Designing a minibinder against an Actinomycetes cupin

The target is a cupin from Actinomycetes, possibly one domain of the full protein: MNVQKITTADGSWTAVGDRRIYVNDLIDAASWPDAKMTVGFARLDKGESMDISFPYDEVLIVTKGSYTVRTVGGETLTAGPGEAIYLPGGTSNASWAEEDTEMVYVANPPEVYAEHVAASAGA

The starting minibinder is: SLYMEFWEILKALENSDDPEDKRVYIIFDKLFDKYVEYRIKKGKNSPEAKKYERLLLKIAKKYKKKFGL

All structures and outcomes described here are computed predictions rather than measurements, and real binding may differ.

1. The first design, M4S/I40K, is far less likely to bind, by the model, than the starting sequence, which is the baseline until a design improves on it. In the baseline, Met4 on the binder's first helix rests against target Trp96, and Ile40 on its second helix lies against target Asp51, Ser92 and Asn93. With both replaced by polar residues, the binder cannot be placed reliably. Lost nonpolar contact is a plausible cause, but the two substitutions cannot be judged separately.

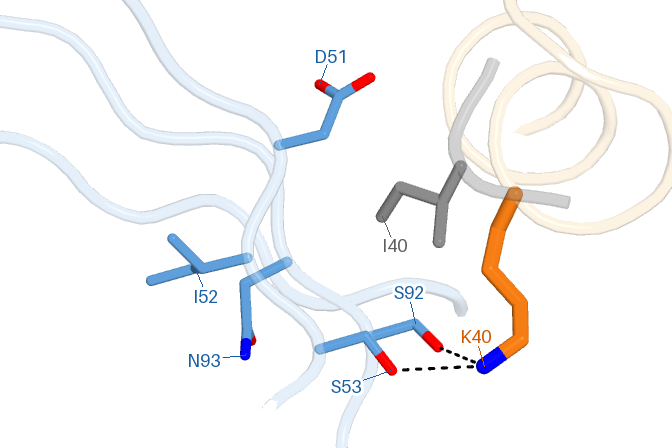
I40K beside target Asp51, Ser92 and Asn93, with the old side chain in gray, the new one in orange and target residues in blue. Throughout, dashed lines are the polar contacts of just the one model drawn; the description keeps to bonds found in a majority of the models.

2. With F32W, predicted affinity is higher. Phe32, on the binder's second helix, lies against target Arg70; tryptophan keeps that contact and also reaches target Trp96. The larger ring probably helps by spanning both side chains. Other contacts shift, with binder Ile40 gaining target Ser53 and binder Trp7 losing its hydrogen bond to target Glu98. This design becomes the baseline.

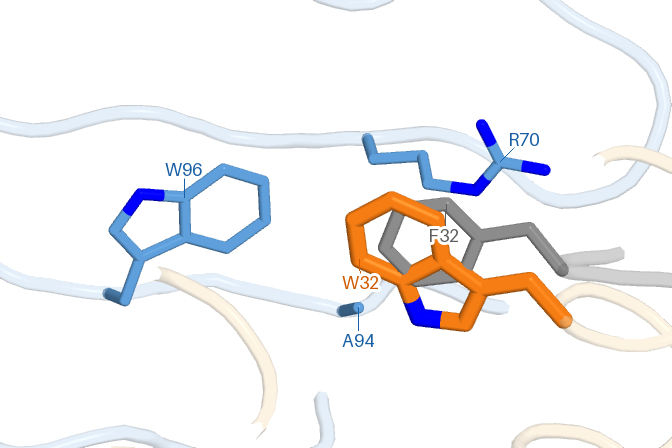
F32W with target Arg70, Ala94 and Trp96.

3. W32Y lowers predicted affinity. Tyrosine still meets target Arg70 but, like phenylalanine, falls short of target Trp96, and binder Asp33 loses its contacts with target Val72 and Gly73. The comparison suggests that a single aromatic ring offers too little surface here, even with a hydroxyl added. Trp32 stays in the binder.

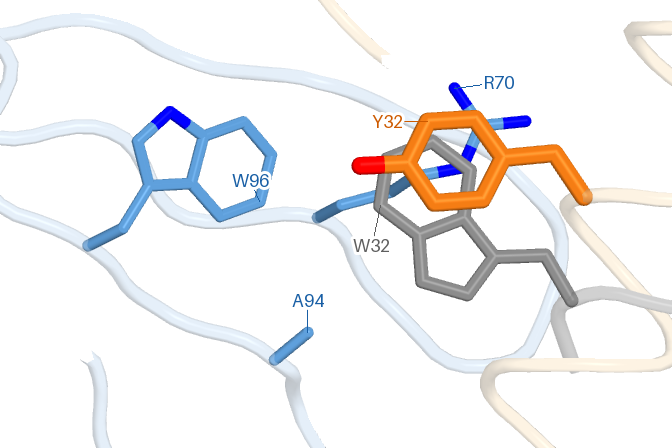
W32Y near target Arg70, Ala94 and Trp96.

4. The S1V/D33E design has much lower predicted affinity. Binder Ser1 hydrogen-bonds to the backbone of target Gly47, whereas valine has no hydroxyl and only grazes that region. On the second helix, binder Asp33 forms a salt bridge with target Arg70, touches Val72 and hydrogen-bonds to the backbone of Gly73; the longer glutamate makes only faint contact there. Either loss could account for the result.

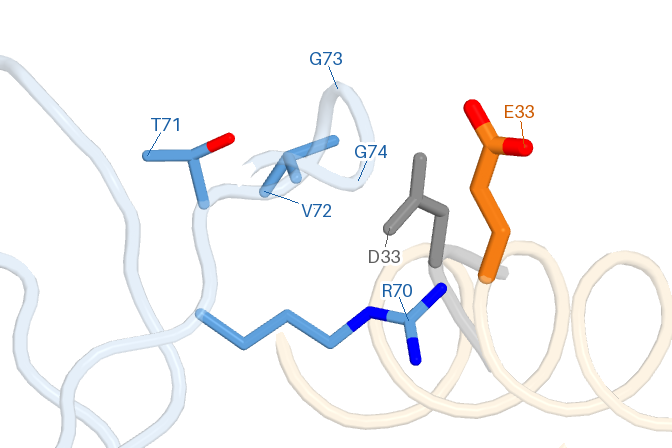
D33E beside the target stretch from Arg70 to Gly74.

5. D33S makes the design far less likely to bind, by the model. Serine hydrogen-bonds to target Arg70, but the salt bridge is gone, as are the contacts with target Val72 and Gly73. It seems too short to connect the arginine with the neighboring target loop as aspartate does.

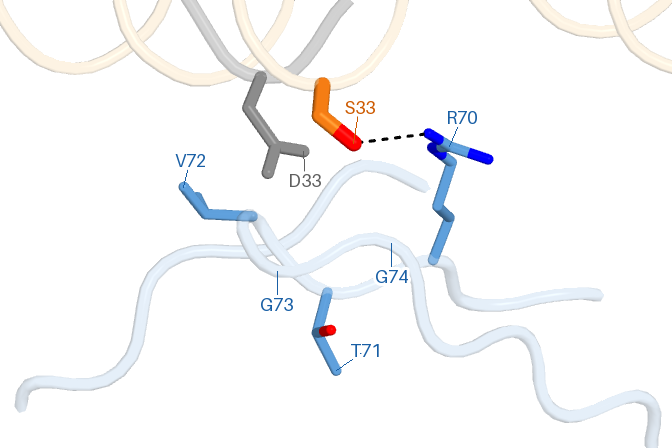
D33S with target Arg70, Val72 and Gly73.

6. Predicted affinity is far lower for R39Y/I40L. In the baseline, binder Arg39 forms a salt bridge with target Asp51, while binder Ile40 fits against target Asp51, Ser53 and Ser92. Tyrosine removes the positive charge, and leucine moves the side chain's branch point. No dependable arrangement of the complex emerges, so there are no new contacts to show which change matters more.

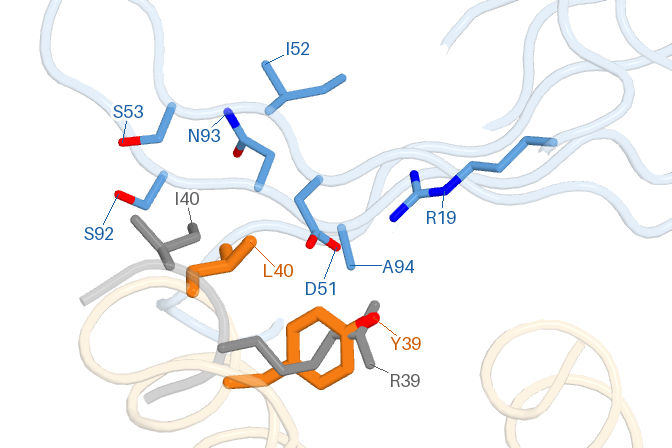
R39Y/I40L near target Arg19, Asp51, Ser53 and Ser92.

7. On its own, D33E gives much lower predicted affinity. Glutamate lies against target Gly73 and Gly74, giving up aspartate's salt bridge to Arg70, its contact with Val72 and its hydrogen bond to Gly73. The charge is unchanged, so the extra methylene probably carries the carboxylate out of position. This substitution alone could therefore explain design 4, leaving the effect of S1V unknown.

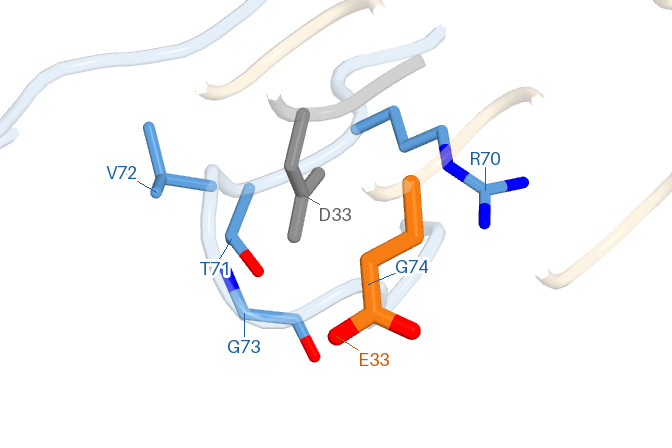
D33E with target Arg70, Val72, Gly73 and Gly74.

8. With I40L alone, the design is much less likely to bind, by the model. Leucine keeps contact with target Asp51 and Ser92 but trades Ser53 for Val72 and Asn93. Nearby, binder Asp33 loses its hold on target Val72 and Gly73. Since leucine and isoleucine are the same size, shape is the likely issue: different branching may disturb how the second helix sits on the target.

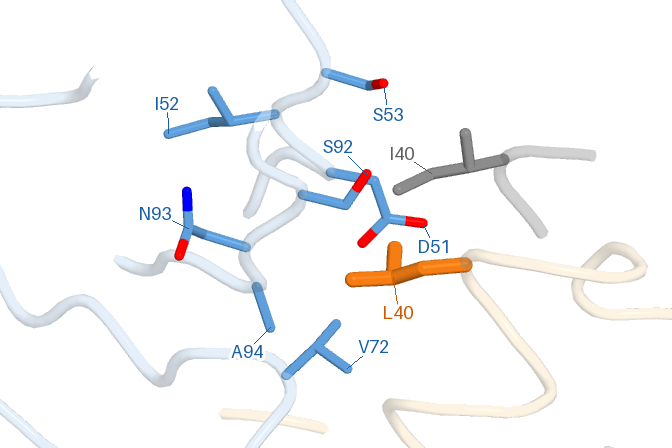
I40L among target Asp51, Ser53, Val72, Ser92 and Asn93.

9. Y35K/R39S raises predicted affinity. Binder Tyr35 has no consistent partner on the target, whereas lysine there forms a salt bridge with target Asp51. One helical turn along, binder Ser39 replaces arginine's salt bridge with a hydrogen bond to the same aspartate. Target Asp51 thus has both a charged partner and a small polar one, and it also gains contact with binder Val36. This arrangement may explain the improvement, and both substitutions join Trp32 in the baseline.

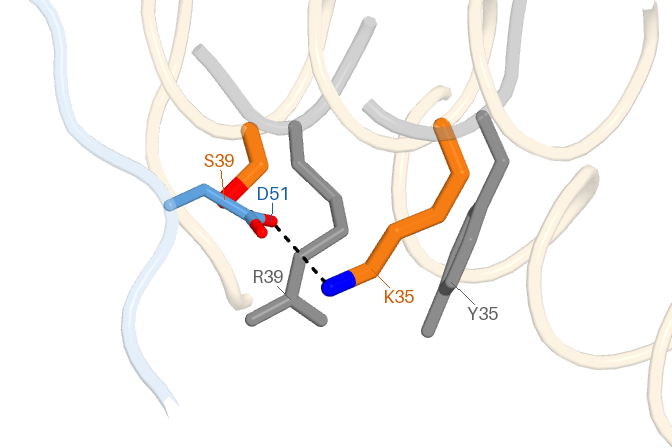
Y35K/R39S around target Asp51.

10. V36I/K50L leaves predicted affinity about the same. At binder position 36, isoleucine touches the same target residues as valine: Asp51, Val72, Asn93 and Ala94. Position 50, on the binder's third helix, makes no lasting contact as either lysine or leucine. Neither substitution is kept.

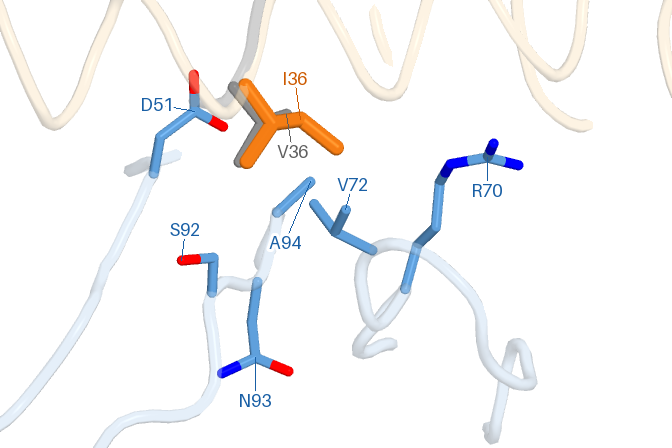
V36I with target Asp51, Val72, Asn93 and Ala94.

11. A design with only V36I is about as likely to bind as the baseline, by the model. Its target neighbors are again Asp51, Val72, Asn93 and Ala94. The site appears to accept one more carbon on a beta-branched side chain without rewarding it, and the binder retains Val36.

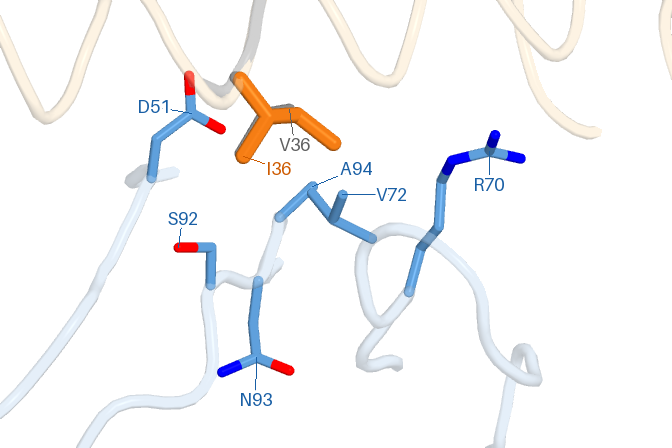
V36I near target Asp51, Val72 and the stretch from Ser92 to Ala94.

12. For E8K/V36I, predicted affinity is essentially unchanged. Binder Ile36 adds target Arg70 to valine's contacts, to no evident benefit. Binder Glu8 lies near the like-charged target Glu98 in the starting design, but it has no regular target contact in the current baseline, and neither does lysine. That may be why reversing the charge does so little. The baseline stands.

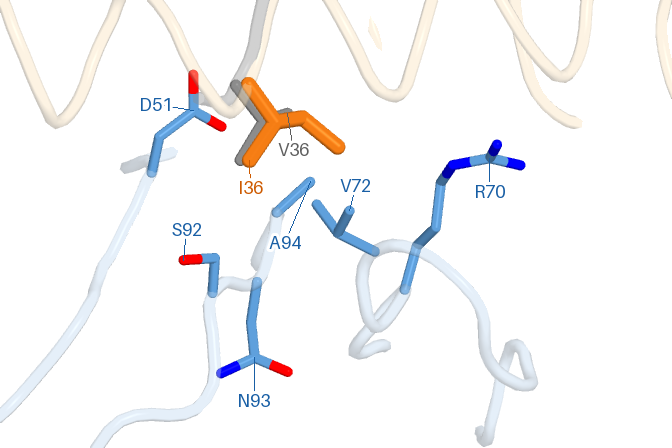
V36I beside target Asp51, Arg70, Val72 and Ala94.

13. D33N/V36T is, by the model, about as likely to bind as the baseline. Binder Asn33 hydrogen-bonds to target Arg70 and still touches Val72, although the salt bridge and the bond to Gly73 are absent. Binder Thr36 keeps valine's contacts except target Ala94. Both new residues closely match the shapes they replace, which suggests that fit matters more than charge at position 33, though neither is tested alone. They are not carried forward.

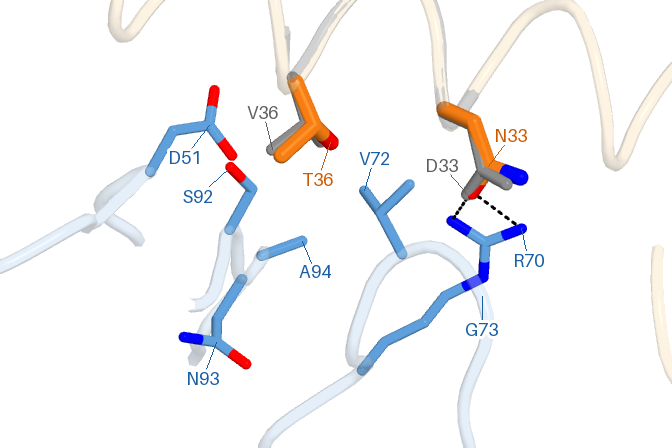
D33N/V36T with target Asp51, Arg70, Val72, Gly73 and Ala94.

14. Predicted affinity is lower with K35Y. Restoring tyrosine removes this position's salt bridge to target Asp51, and binder Val36 loses contact with target Asn93 and Ala94. Binder Lys44 now pairs with the aspartate, apparently without making up the difference. Because binder Ser39 remains, this design isolates a contribution from Lys35, which is retained; the serine's own contribution is unresolved.

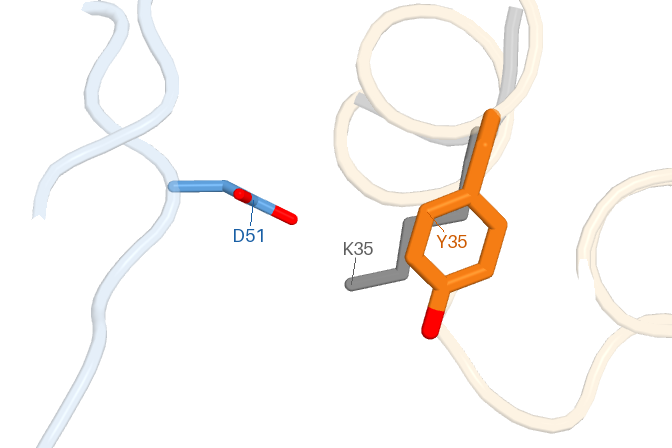
K35Y beside target Asp51.

15. The M4D/V36M design is far less likely to bind, by the model. Binder Met4 now rests against target Glu98, so aspartate there brings two negative charges together, although it hydrogen-bonds to target Trp96. Binder Met36 keeps valine's target neighbors, but the hydrogen bonds from binder Ser1 and Asp33 to the target backbone disappear. Charge repulsion, a poor fit of the longer methionine, or both could be responsible.

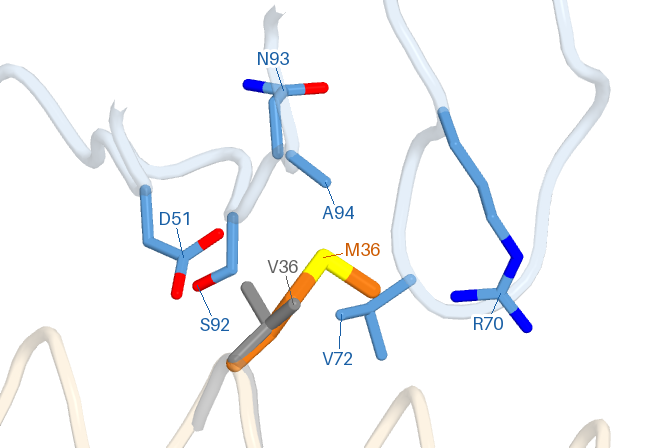
V36M among target Asp51, Val72, Asn93 and Ala94.

16. Y3F/V36A has far lower predicted affinity. Binder Tyr3, on the first helix, lies across target Ser49, Asp51, Ala94 and Trp96 and hydrogen-bonds to Asp51. Phenylalanine keeps those neighbors and adds target Met50, but lacks the hydroxyl for that bond. Binder Ala36 only brushes target Asp51 and Val72. A polar bond and close packing are lost together, so neither can take the blame alone.

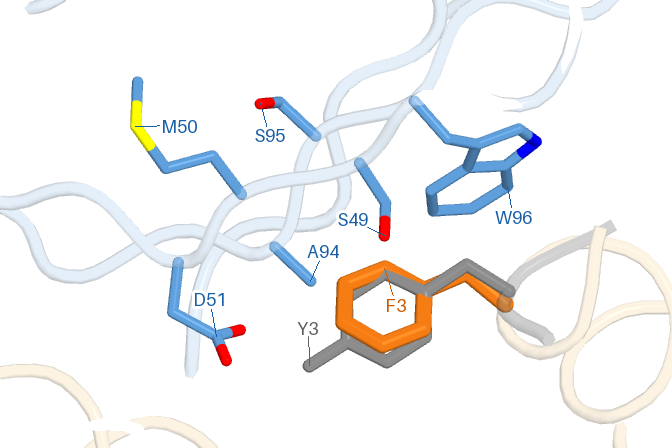
Y3F with target Ser49, Met50, Asp51, Ala94 and Trp96.

17. V36A by itself makes the design much less likely to bind, by the model. Alanine no longer reaches target Asn93 or Ala94 and scarcely meets Asp51 and Val72, probably leaving a gap where valine's methyl groups sit. This substitution is enough to explain design 16, which therefore says little about the value of the hydroxyl on binder Tyr3.

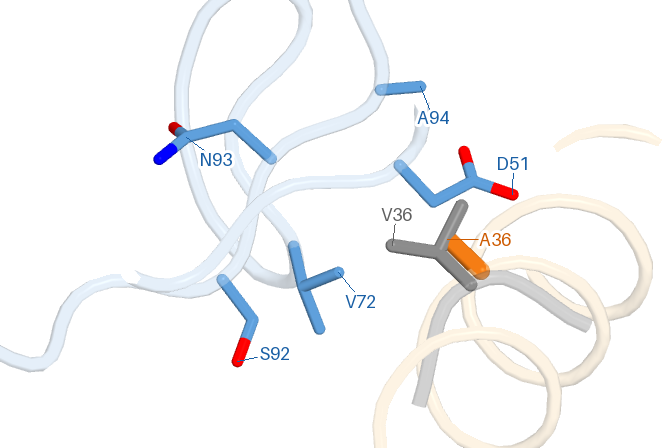
V36A near target Asp51, Val72, Asn93 and Ala94.

The best design overall is design 9, which carries F32W/Y35K/R39S. Its predicted affinity is far higher than that of the starting sequence, and its interface is modelled with confidence.

Its sequence is: SLYMEFWEILKALENSDDPEDKRVYIIFDKLWDKKVEYSIKKGKNSPEAKKYERLLLKIAKKYKKKFGL

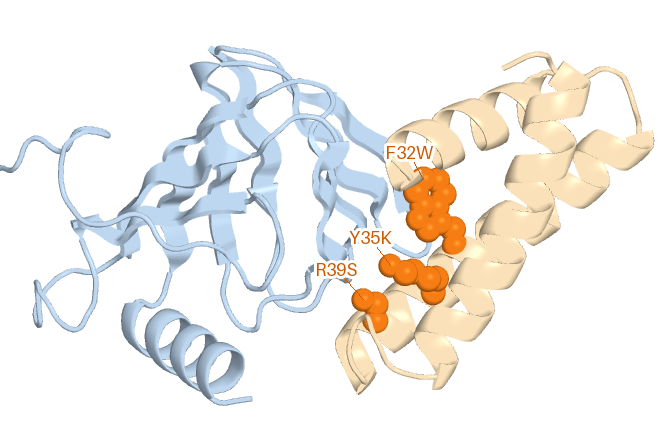
The whole final complex, with the target in pale blue, the binder in pale orange and the F32W/Y35K/R39S side chains as orange spheres.

Against this target, the predictions favor a binder whose second helix engages both the region around target Arg70 and the region around target Asp51. At binder position 32 they prefer tryptophan, which spans target Arg70 and Trp96. At position 33 they favor aspartate, with the similarly shaped asparagine tolerated alongside binder Thr36. Target Asp51 is best served by lysine at binder position 35 together with serine at 39. Position 36 suits a beta-branched side chain, with valine and isoleucine about equal, while position 40 favors isoleucine even over leucine.

The modelled interface also draws on binder Tyr3 and Trp7 against target Trp96, binder Asp29 paired with target Arg70, and binder Ser1 bonded to target Gly47, although no design tests their individual importance.

The predictions argue against a smaller aromatic ring at binder position 32, serine or glutamate at 33, a return to tyrosine at 35, alanine at 36 and leucine at 40. Lysine at 40, methionine at 36 and a negative charge at position 4, near target Glu98, also call for caution, though each appears only in a paired substitution. Throughout, the favored side chains have the length and branching to fit their sites, and matching charge or hydrophobicity alone is not enough to preserve predicted affinity.